The starting design was an antibody Fv set against a bacterial 4-oxalocrotonate tautomerase-like domain-containing protein.

Target sequence: MPHISIKHFPKALTQEQKNYLSEMITITIQDVFQCDKSVISIATEAIEQSDWGILVYEPEIEKKQKNLVKKPNY

Starting Fv: VH: QVQLPESGPRLVKPSETLSLTCSVSGESINNMLALWTWIRQHPGKGLEWIGNIRRLGAAFYSPSLKTRLTISIDTSKNQFYLRLNSATAADTAVYYCARLALTKDSSGRFGRAFDVWGQGTTVTVSS VL: DIVMTQSPLSLPVTPGEPASISCRSSQSLVDSHGANNLDWYLQKPGQSPQLLIYLASNRASGVPDRFSGSGSGTYFTLKISRVEAEDVGVYYCMQDFLDVLTFGQGTKVEIK

Predicted structure:
């Protein structure tokens, strides 16, 4: 039951961009986790730049370094 | 142009393993957007999907064959394989390899379709 | 498993006449983006199958415009507006909604 949560700075996404994002992530997850596409869920959440530190960086990046598959250069 | 020739023994004895190779030419099998697929057709019957495999080894199998079936991939040889254990006369069929490829409609919605097929190889299971 | 049921199973036709084949699925084939994950294939005598229609209504490259697909959810139709002799063969629908793929039984189209 993979769930992918994407937090990002505000950006208006077209439906075509959402379809592309959904399809490519689904394909990658199926390659790695070998699961049915029907059990995969993908959500996006826009976070204001001024809130990034307290809502994302501290709780999910800084405090959970061991869980990062890819680390940022900041 | 992508081609998918099937190869392997045309005669298999009952209880032995049916083994086939699909040799992909014209593109790399290491294609994230494709599923490399086995489909068979019994004499005088319709198409039956057997299973498929992605470039990193993620495989999906027909439930009716799953307990006897292994599909594997070797990207260095540009080949993927079918192994069907404990063959019986009911496994006599034409076996096709096919590429299940990503498709897109004018609205940007995605699907998949078998856009390239091998020529098929007849396998007979008989004593 | 999604069961795909075609009707009719045998369809004798006269060249120049229209033809229609139906395909019904045991569950909806509409995904979360609104796409109908249904394809149509033709296997001409002595040949490998070839793709005709994908996503219910989209003609594959090189497929004549006399072929059209329609339908949504659990009921789909393939139509040939004017059958030609080269259109003989067995037509299959296939669902790609699940990762376990299934074909219909086939509809044999032949000249009467």
């Amino acid at each position: 039951m993979p769930h992918i949560s994407i937090k990002h700075f505000p950006k208006a996404l077209t439906q075509e961009q959402k379809n592309y994002l959904s399809e490519m992530i689904t394909i990658t997850i199926q390659d790695v986790f070998q699961c049915d596409k029907s059990v995969i869920s993908i959500a996006t959440e826009a976070i204001e730049q001024s809130d990034w530190g307290i809502l994302v960086y501290e709780p999910e990046i800084e405090k959970k370094q061991k869980n990062l598959v890819k680390k940022p250069n900041y | 142009q992508v081609q998918l020739p099937e190869s392997g023994p045309r005669l298999v004895k009952p209880s032995e393993t049916l083994s086939l190779t699909c040799s992909v030419s014209g593109e790399s099998i290491n294609n994230m957007l494709a599923l490399w697929t086995w489909i068979r057709q019994h004499p005088g019957k319709g198409l039956e999907w057997i299973g498929n495999i992605r470039r990193l080894g993620a495989a999906f199998y027909s439930p009716s064959l799953k307990t006897r079936l292994t599909i594997s991939i070797d990207t260095s040889k540009n080949q993927f394989y079918l192994r069907l254990n404990s063959a019986t006369a009911a496994d006599t069929a034409v076996y096709y390899c096919a590429r299940l490829a990503l498709t897109k409609d004018s609205s940007g919605r995605f699907g998949r379709a078998f856009d390239v097929w091998g020529q098929g190889t007849t396998v007979t299971v008989s004593s | 498993d999604i069961v795909m049921t075609q009707s009719p199973l045998s369809l004798p036709v006269t060249p120049g006449e229209p033809a229609s084949i139906s395909c019904r699925s045991s569950q909806s084939l509409v995904d979360s983006h609104g796409a109908n994950n249904l394809d149509w294939y033709l296997q001409k005598p002595g040949q490998s199958p070839q793709l005709l229609i994908y996503l219910a209504s989209n003609r594959a490259s090189g497929v004549p415009d006399r072929f059209s697909g329609s339908g949504s959810g659990t009921y789909f139709t393939l139509k040939i507006s004017r059958v030609e002799a080269e259109d003989v063969g067995v037509y299959y629908c296939m669902q790609d909604f699940l990762d376990v793929l299934t074909f219909g039984q086939g509809t044999k189209v032949e000249i009467k």

Numbering runs sequentially along each chain, and binder residues are marked VH or VL. All structures and outcomes were computed rather than measured, with effects on binding inferred from models of the complex.

The Fv lay along a helical stretch of the target and the loop that follows it. In CDR-H3, VH F110 rested against target N19, Y20 and E23, while CDR-H2 gathered around target Q30, D31, Q34 and C35. VL H33 hydrogen-bonded to target N19 and S22, and CDR-L3 reached target Q30 and K37. Each variant was compared with its parent, the best design up to that point.

## Variant 1: VH 54

VH R54S left predicted affinity about the same. The CDR-H2 arginine had hydrogen-bonded to target Q30 and leaned on D31, whereas serine hydrogen-bonded to D31. A small polar group apparently sufficed here, but the starting design remained the parent.

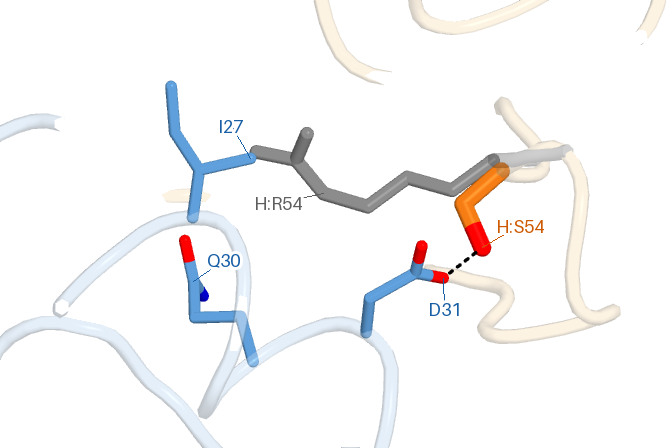
VH R54S near target I27, Q30 and D31, with the old side chain in gray, the new one in orange and target residues in blue. In every panel, a dashed line is a polar contact in that particular model; some don't hold up in repeat predictions, and the text doesn't count them.

## Variant 2: VH 33 and 58

VH L33Y/A58V was predicted to bind worse. Originally VH L33 touched target M24 and VH A58 touched target Q34. The variant could not be placed reliably, so its contacts are unknown. Both swaps added bulk and either might have crowded the interface. Neither was kept.

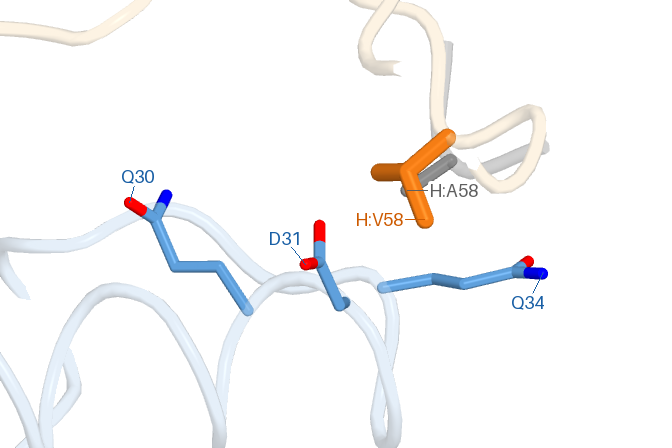
VH A58V beside target Q30, D31 and Q34.

## Variant 3: VL 96 and 99

VL D96N/D99E scored level with the parent and was set aside. VL 96 bonded to target K37 through its own backbone, which asparagine could do equally well. Glutamate at VL 99 preserved the hydrogen bond to target Q30 and the like-charge approach to D36. It no longer bonded to the K37 backbone, but lay against D36 and K37.

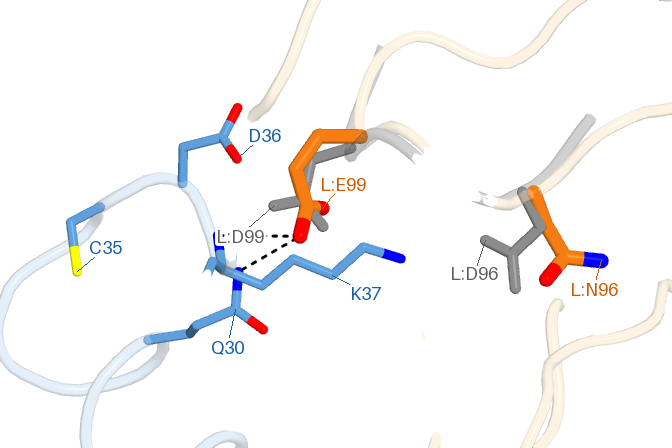
VL D96N/D99E with target Q30, C35, D36 and K37.

## Variant 4: VH 104

With VH K104R, predicted binding was essentially unchanged. Lysine in CDR-H3 had only grazed target E16, and arginine formed a salt bridge with it. An ion pair at the edge of an interface may gain little over contact with water. The parent stayed as it was.

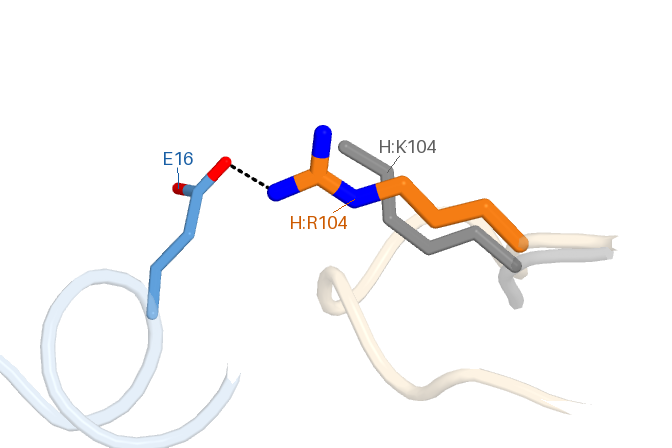
VH K104R and target E16.

## Variant 5: VH 60

VH F60L made no clear difference to predicted affinity and was not adopted. Phenylalanine had rested on target C35, while the smaller leucine merely brushed D36. The aromatic contact therefore seemed dispensable in this background.

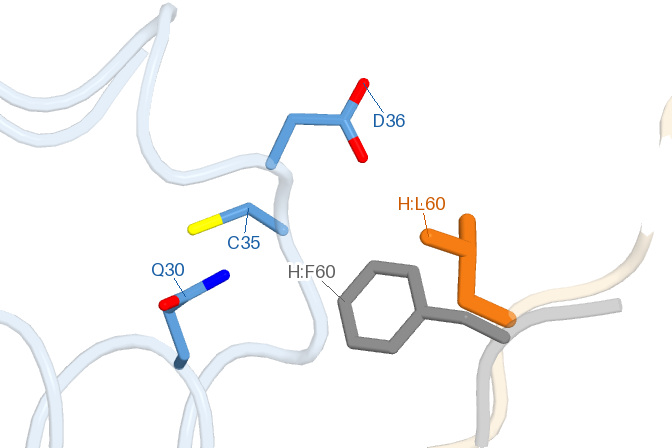
VH F60L near target Q30, C35 and D36.

## Variant 6: VH 108

VH G108P was far less likely to bind, by the model, and was discarded. Glycine had made a backbone hydrogen bond to target N19, and no dependable complex emerged with proline. Proline lacks an amide hydrogen and restricts the backbone, so it may have broken that bond or distorted CDR-H3.

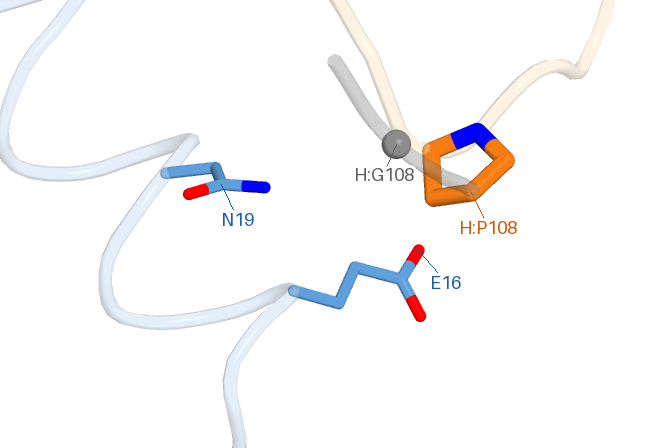
VH G108P beside target E16 and N19.

## Variant 7: VH 32

VH M32R increased predicted affinity and became the parent. Methionine in CDR-H1 had made only glancing contact with target I27 and T28, whereas arginine hydrogen-bonded to T28. A long side chain ending in hydrogen-bond donors probably suited the threonine better than a nonpolar one.

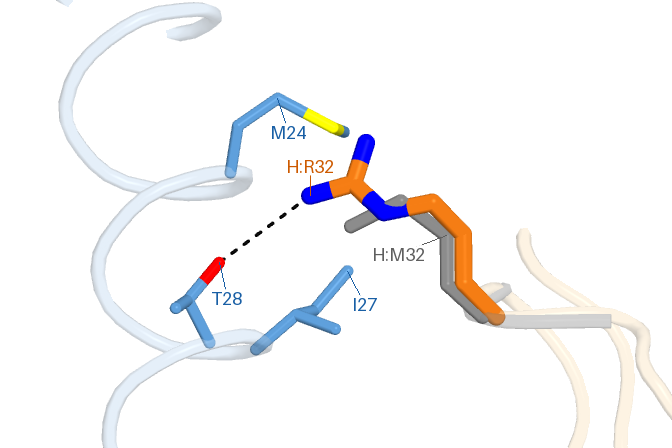
VH M32R with target M24, I27 and T28.

## Variant 8: VH 60 and 102

VH F60L/L102Y scored below the parent and was dropped. VH L60 weakened the contact with target C35. Tyrosine at VH 102 extended leucine's contact with target E23 to I27, and VH R54 gained a salt bridge to target D31, but VH L33 left target M24. Since VH F60L had been neutral earlier, the bulky tyrosine was the likelier cause, although it was never tested alone.

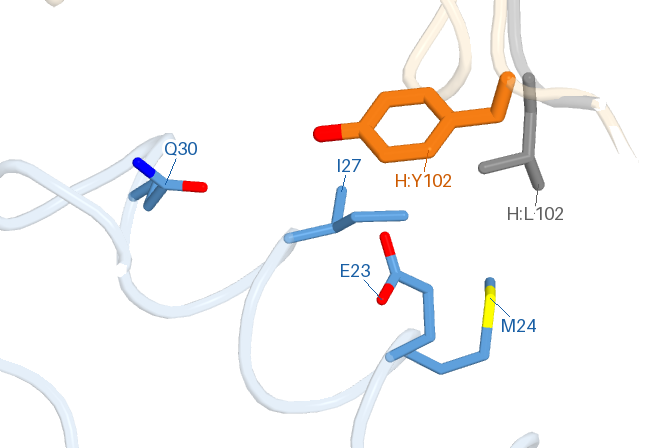
VH L102Y among target E23, M24, I27 and Q30.

## Variant 9: VH 112 and VL 37

The combination of VH R112W and VL N37L was predicted to bind better, and both swaps were carried forward. VH R112 had held a positive charge near target K37. Tryptophan removed that pairing, hydrogen-bonded to target E23 and covered I27, as befits a nonpolar ring bearing an NH group. Nearby, VL D96 lost a salt bridge to target K37 while VL F97 gained a backbone bond to it. VL 37 had no consistent target contact before or after. The contacts point to tryptophan, but an indirect contribution from leucine could not be excluded.

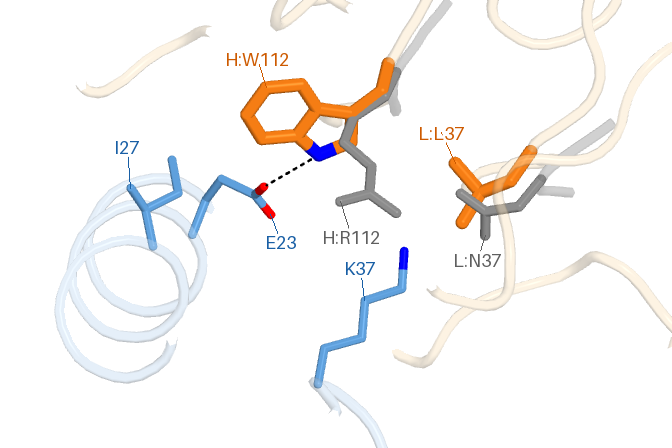
VH R112W and VL N37L with target E23, I27 and K37.

## Variant 10: VH 34

Predicted affinity held steady with VH A34L. Neither alanine nor leucine engaged the target consistently, so the added bulk had no evident partner there. The parent was retained.

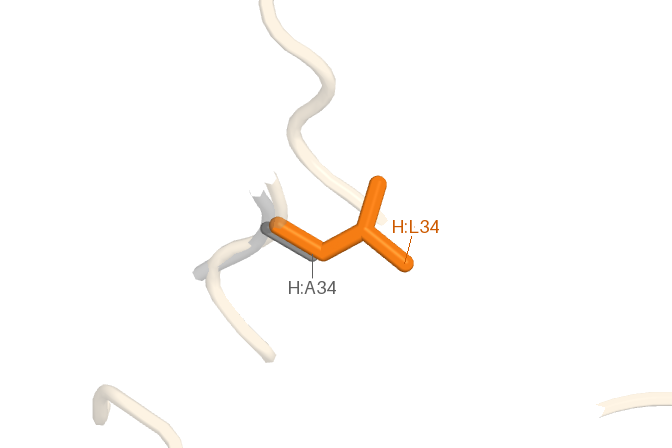
VH A34L, with no target residue close enough to be drawn.

## Variant 11: VH 35 and 108

VH L35A/G108V scored above the parent and replaced it. Valine kept the backbone hydrogen bond to target N19 and added side-chain contact with E16. Unlike proline, it retains an amide hydrogen, which may explain why it was accommodated. VH 35 made no lasting target contact in either form, and VH R54 lost its hold on target Q30. The valine contact was a plausible source of the gain, though the two swaps were not separated.

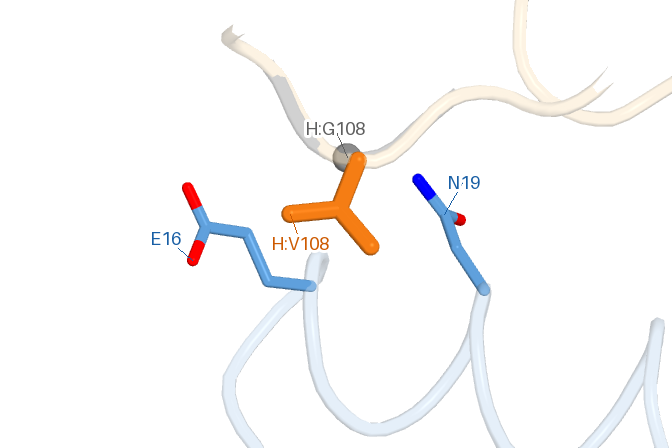
VH G108V beside target E16 and N19.

## Variant 12: VH 58 and 109

Predicted affinity decreased with VH A58L/R109G, so the parent stood. Leucine at VH 58 reached target Q30 as well as Q34, while VH 109 only skimmed target N19 as either residue. Contacts with target M24, Q30 and E16 appeared elsewhere, but the VH R55 salt bridge to target D31 disappeared, as did the contacts of VH F60 with C35 and VH V108 with E16. Leucine may have displaced CDR-H2, or glycine may have loosened CDR-H3.

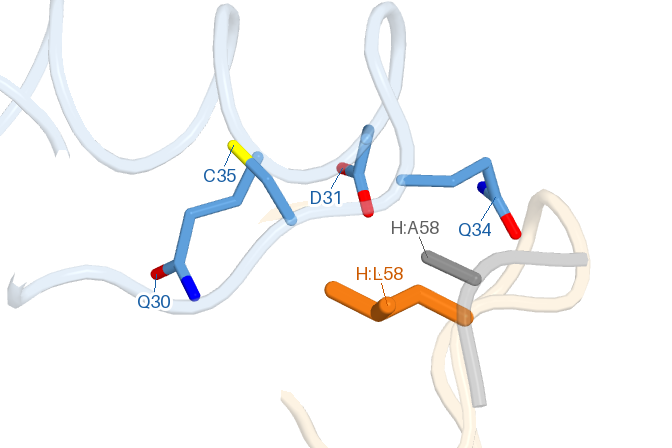
VH A58L with target Q30, D31, Q34 and C35.

## Variant 13: VL 99

VL D99V was less likely to bind, by the model, and was not kept. Aspartate had hydrogen-bonded to target Q30 and the K37 backbone, despite lying near the acidic D36. Valine simply rested against D36, and the VL F97 backbone bond to target K37 also went. The polar bonds were apparently worth more than relief from charge repulsion.

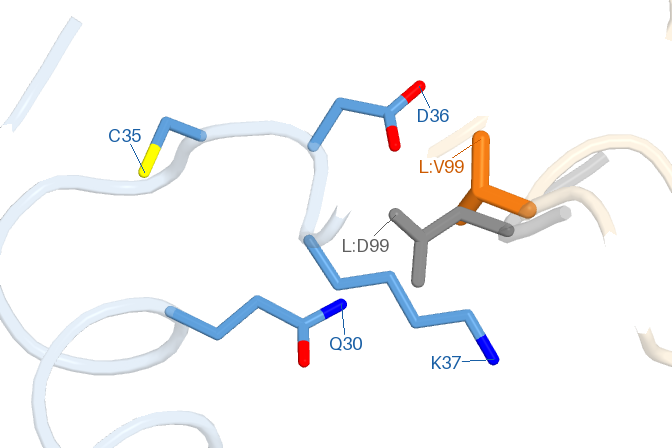
VL D99V facing target Q30, C35, D36 and K37.

## Variant 14: VH 32 and 108

VH R32M/V108G was predicted to bind worse and was rejected. Methionine touched target I27 but lacked arginine's hydrogen bond to T28. Glycine kept the bond to target N19 and lost the E16 contact. This double reversion agreed with the earlier gains without showing how much each position contributed.

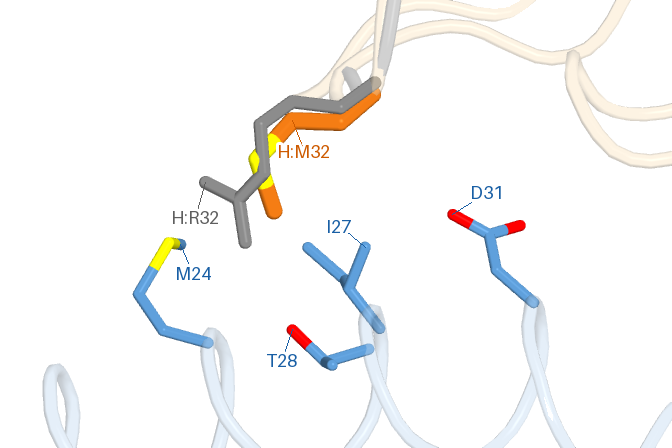
VH R32M near target M24, I27, T28 and D31.

## Variant 15: VH 107 and VL 99

VH S107H with VL D99G scored below the parent, which was again retained. Histidine, like serine, had only slight contact with target E16 and N19. Glycine at VL 99 made a backbone bond to target D36 but gave up the bonds to Q30 and K37, and VL F97 again lost target K37. The resemblance to VL D99V implicated the missing aspartate, though histidine might have contributed.

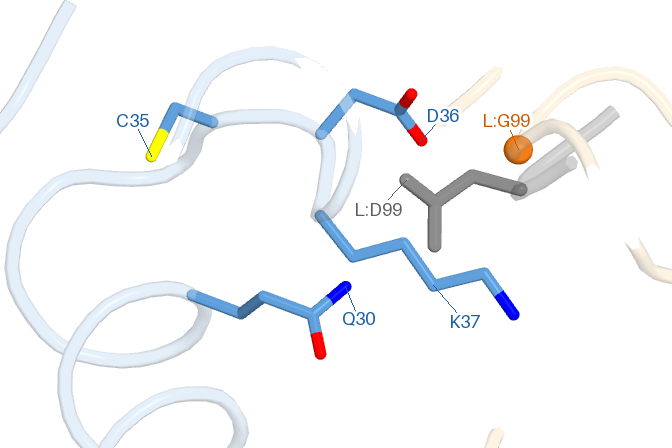
VL D99G with target Q30, C35, D36 and K37.

## The resulting design and the target's preferences

The best design was variant 11, carrying VH M32R/L35A/G108V/R112W and VL N37L. It was predicted to bind far better than the starting Fv, and its interface was modelled with confidence.

Final Fv: VH: QVQLPESGPRLVKPSETLSLTCSVSGESINNRLAAWTWIRQHPGKGLEWIGNIRRLGAAFYSPSLKTRLTISIDTSKNQFYLRLNSATAADTAVYYCARLALTKDSSVRFGWAFDVWGQGTTVTVSS VL: DIVMTQSPLSLPVTPGEPASISCRSSQSLVDSHGANLLDWYLQKPGQSPQLLIYLASNRASGVPDRFSGSGSGTYFTLKISRVEAEDVGVYYCMQDFLDVLTFGQGTKVEIK

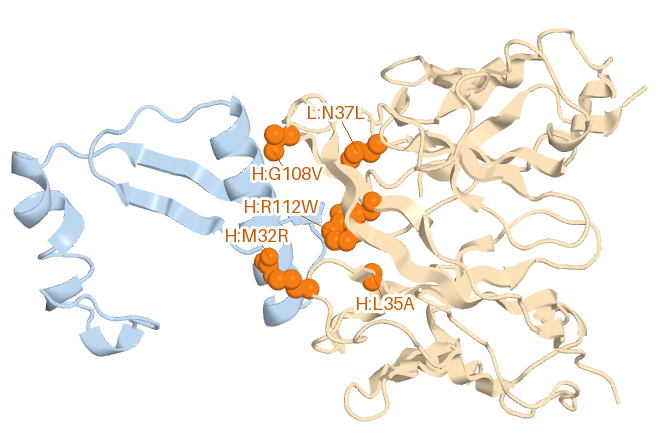
The final complex, with the target in pale blue, the binder in pale orange and side chains that differ from the start as orange spheres.

Along the target helix, the predictions favor nonpolar cover combined with well-placed hydrogen bonds. VH L102 and W112 covered target E23 and I27, with tryptophan also bonding to E23, and VH F110 lay over target N19, Y20 and E23. Target N19 also took hydrogen bonds from VL H33 and the backbone of VH 108, where valine suited the neighboring E16. The clearest single gain came from VH R32, a long donor reaching target T28.

Toward the target loop, the models favor polar partners. VH R54 and R55 formed salt bridges with target D31, although serine was tolerated at VH 54. The backbones of VL 96 and 97 held target K37, and VL 99 did best with an acidic side chain able to bond to target Q30.

The predictions argue against proline at VH 108 and valine at VL 99. Less certainly, because the swaps came in pairs, they disfavor glycine at VL 99 or VH 109, larger residues at VH 58, and tyrosine at VH 33 or 102. Extra contacts alone, including a salt bridge to target E16, did not ensure better predicted binding.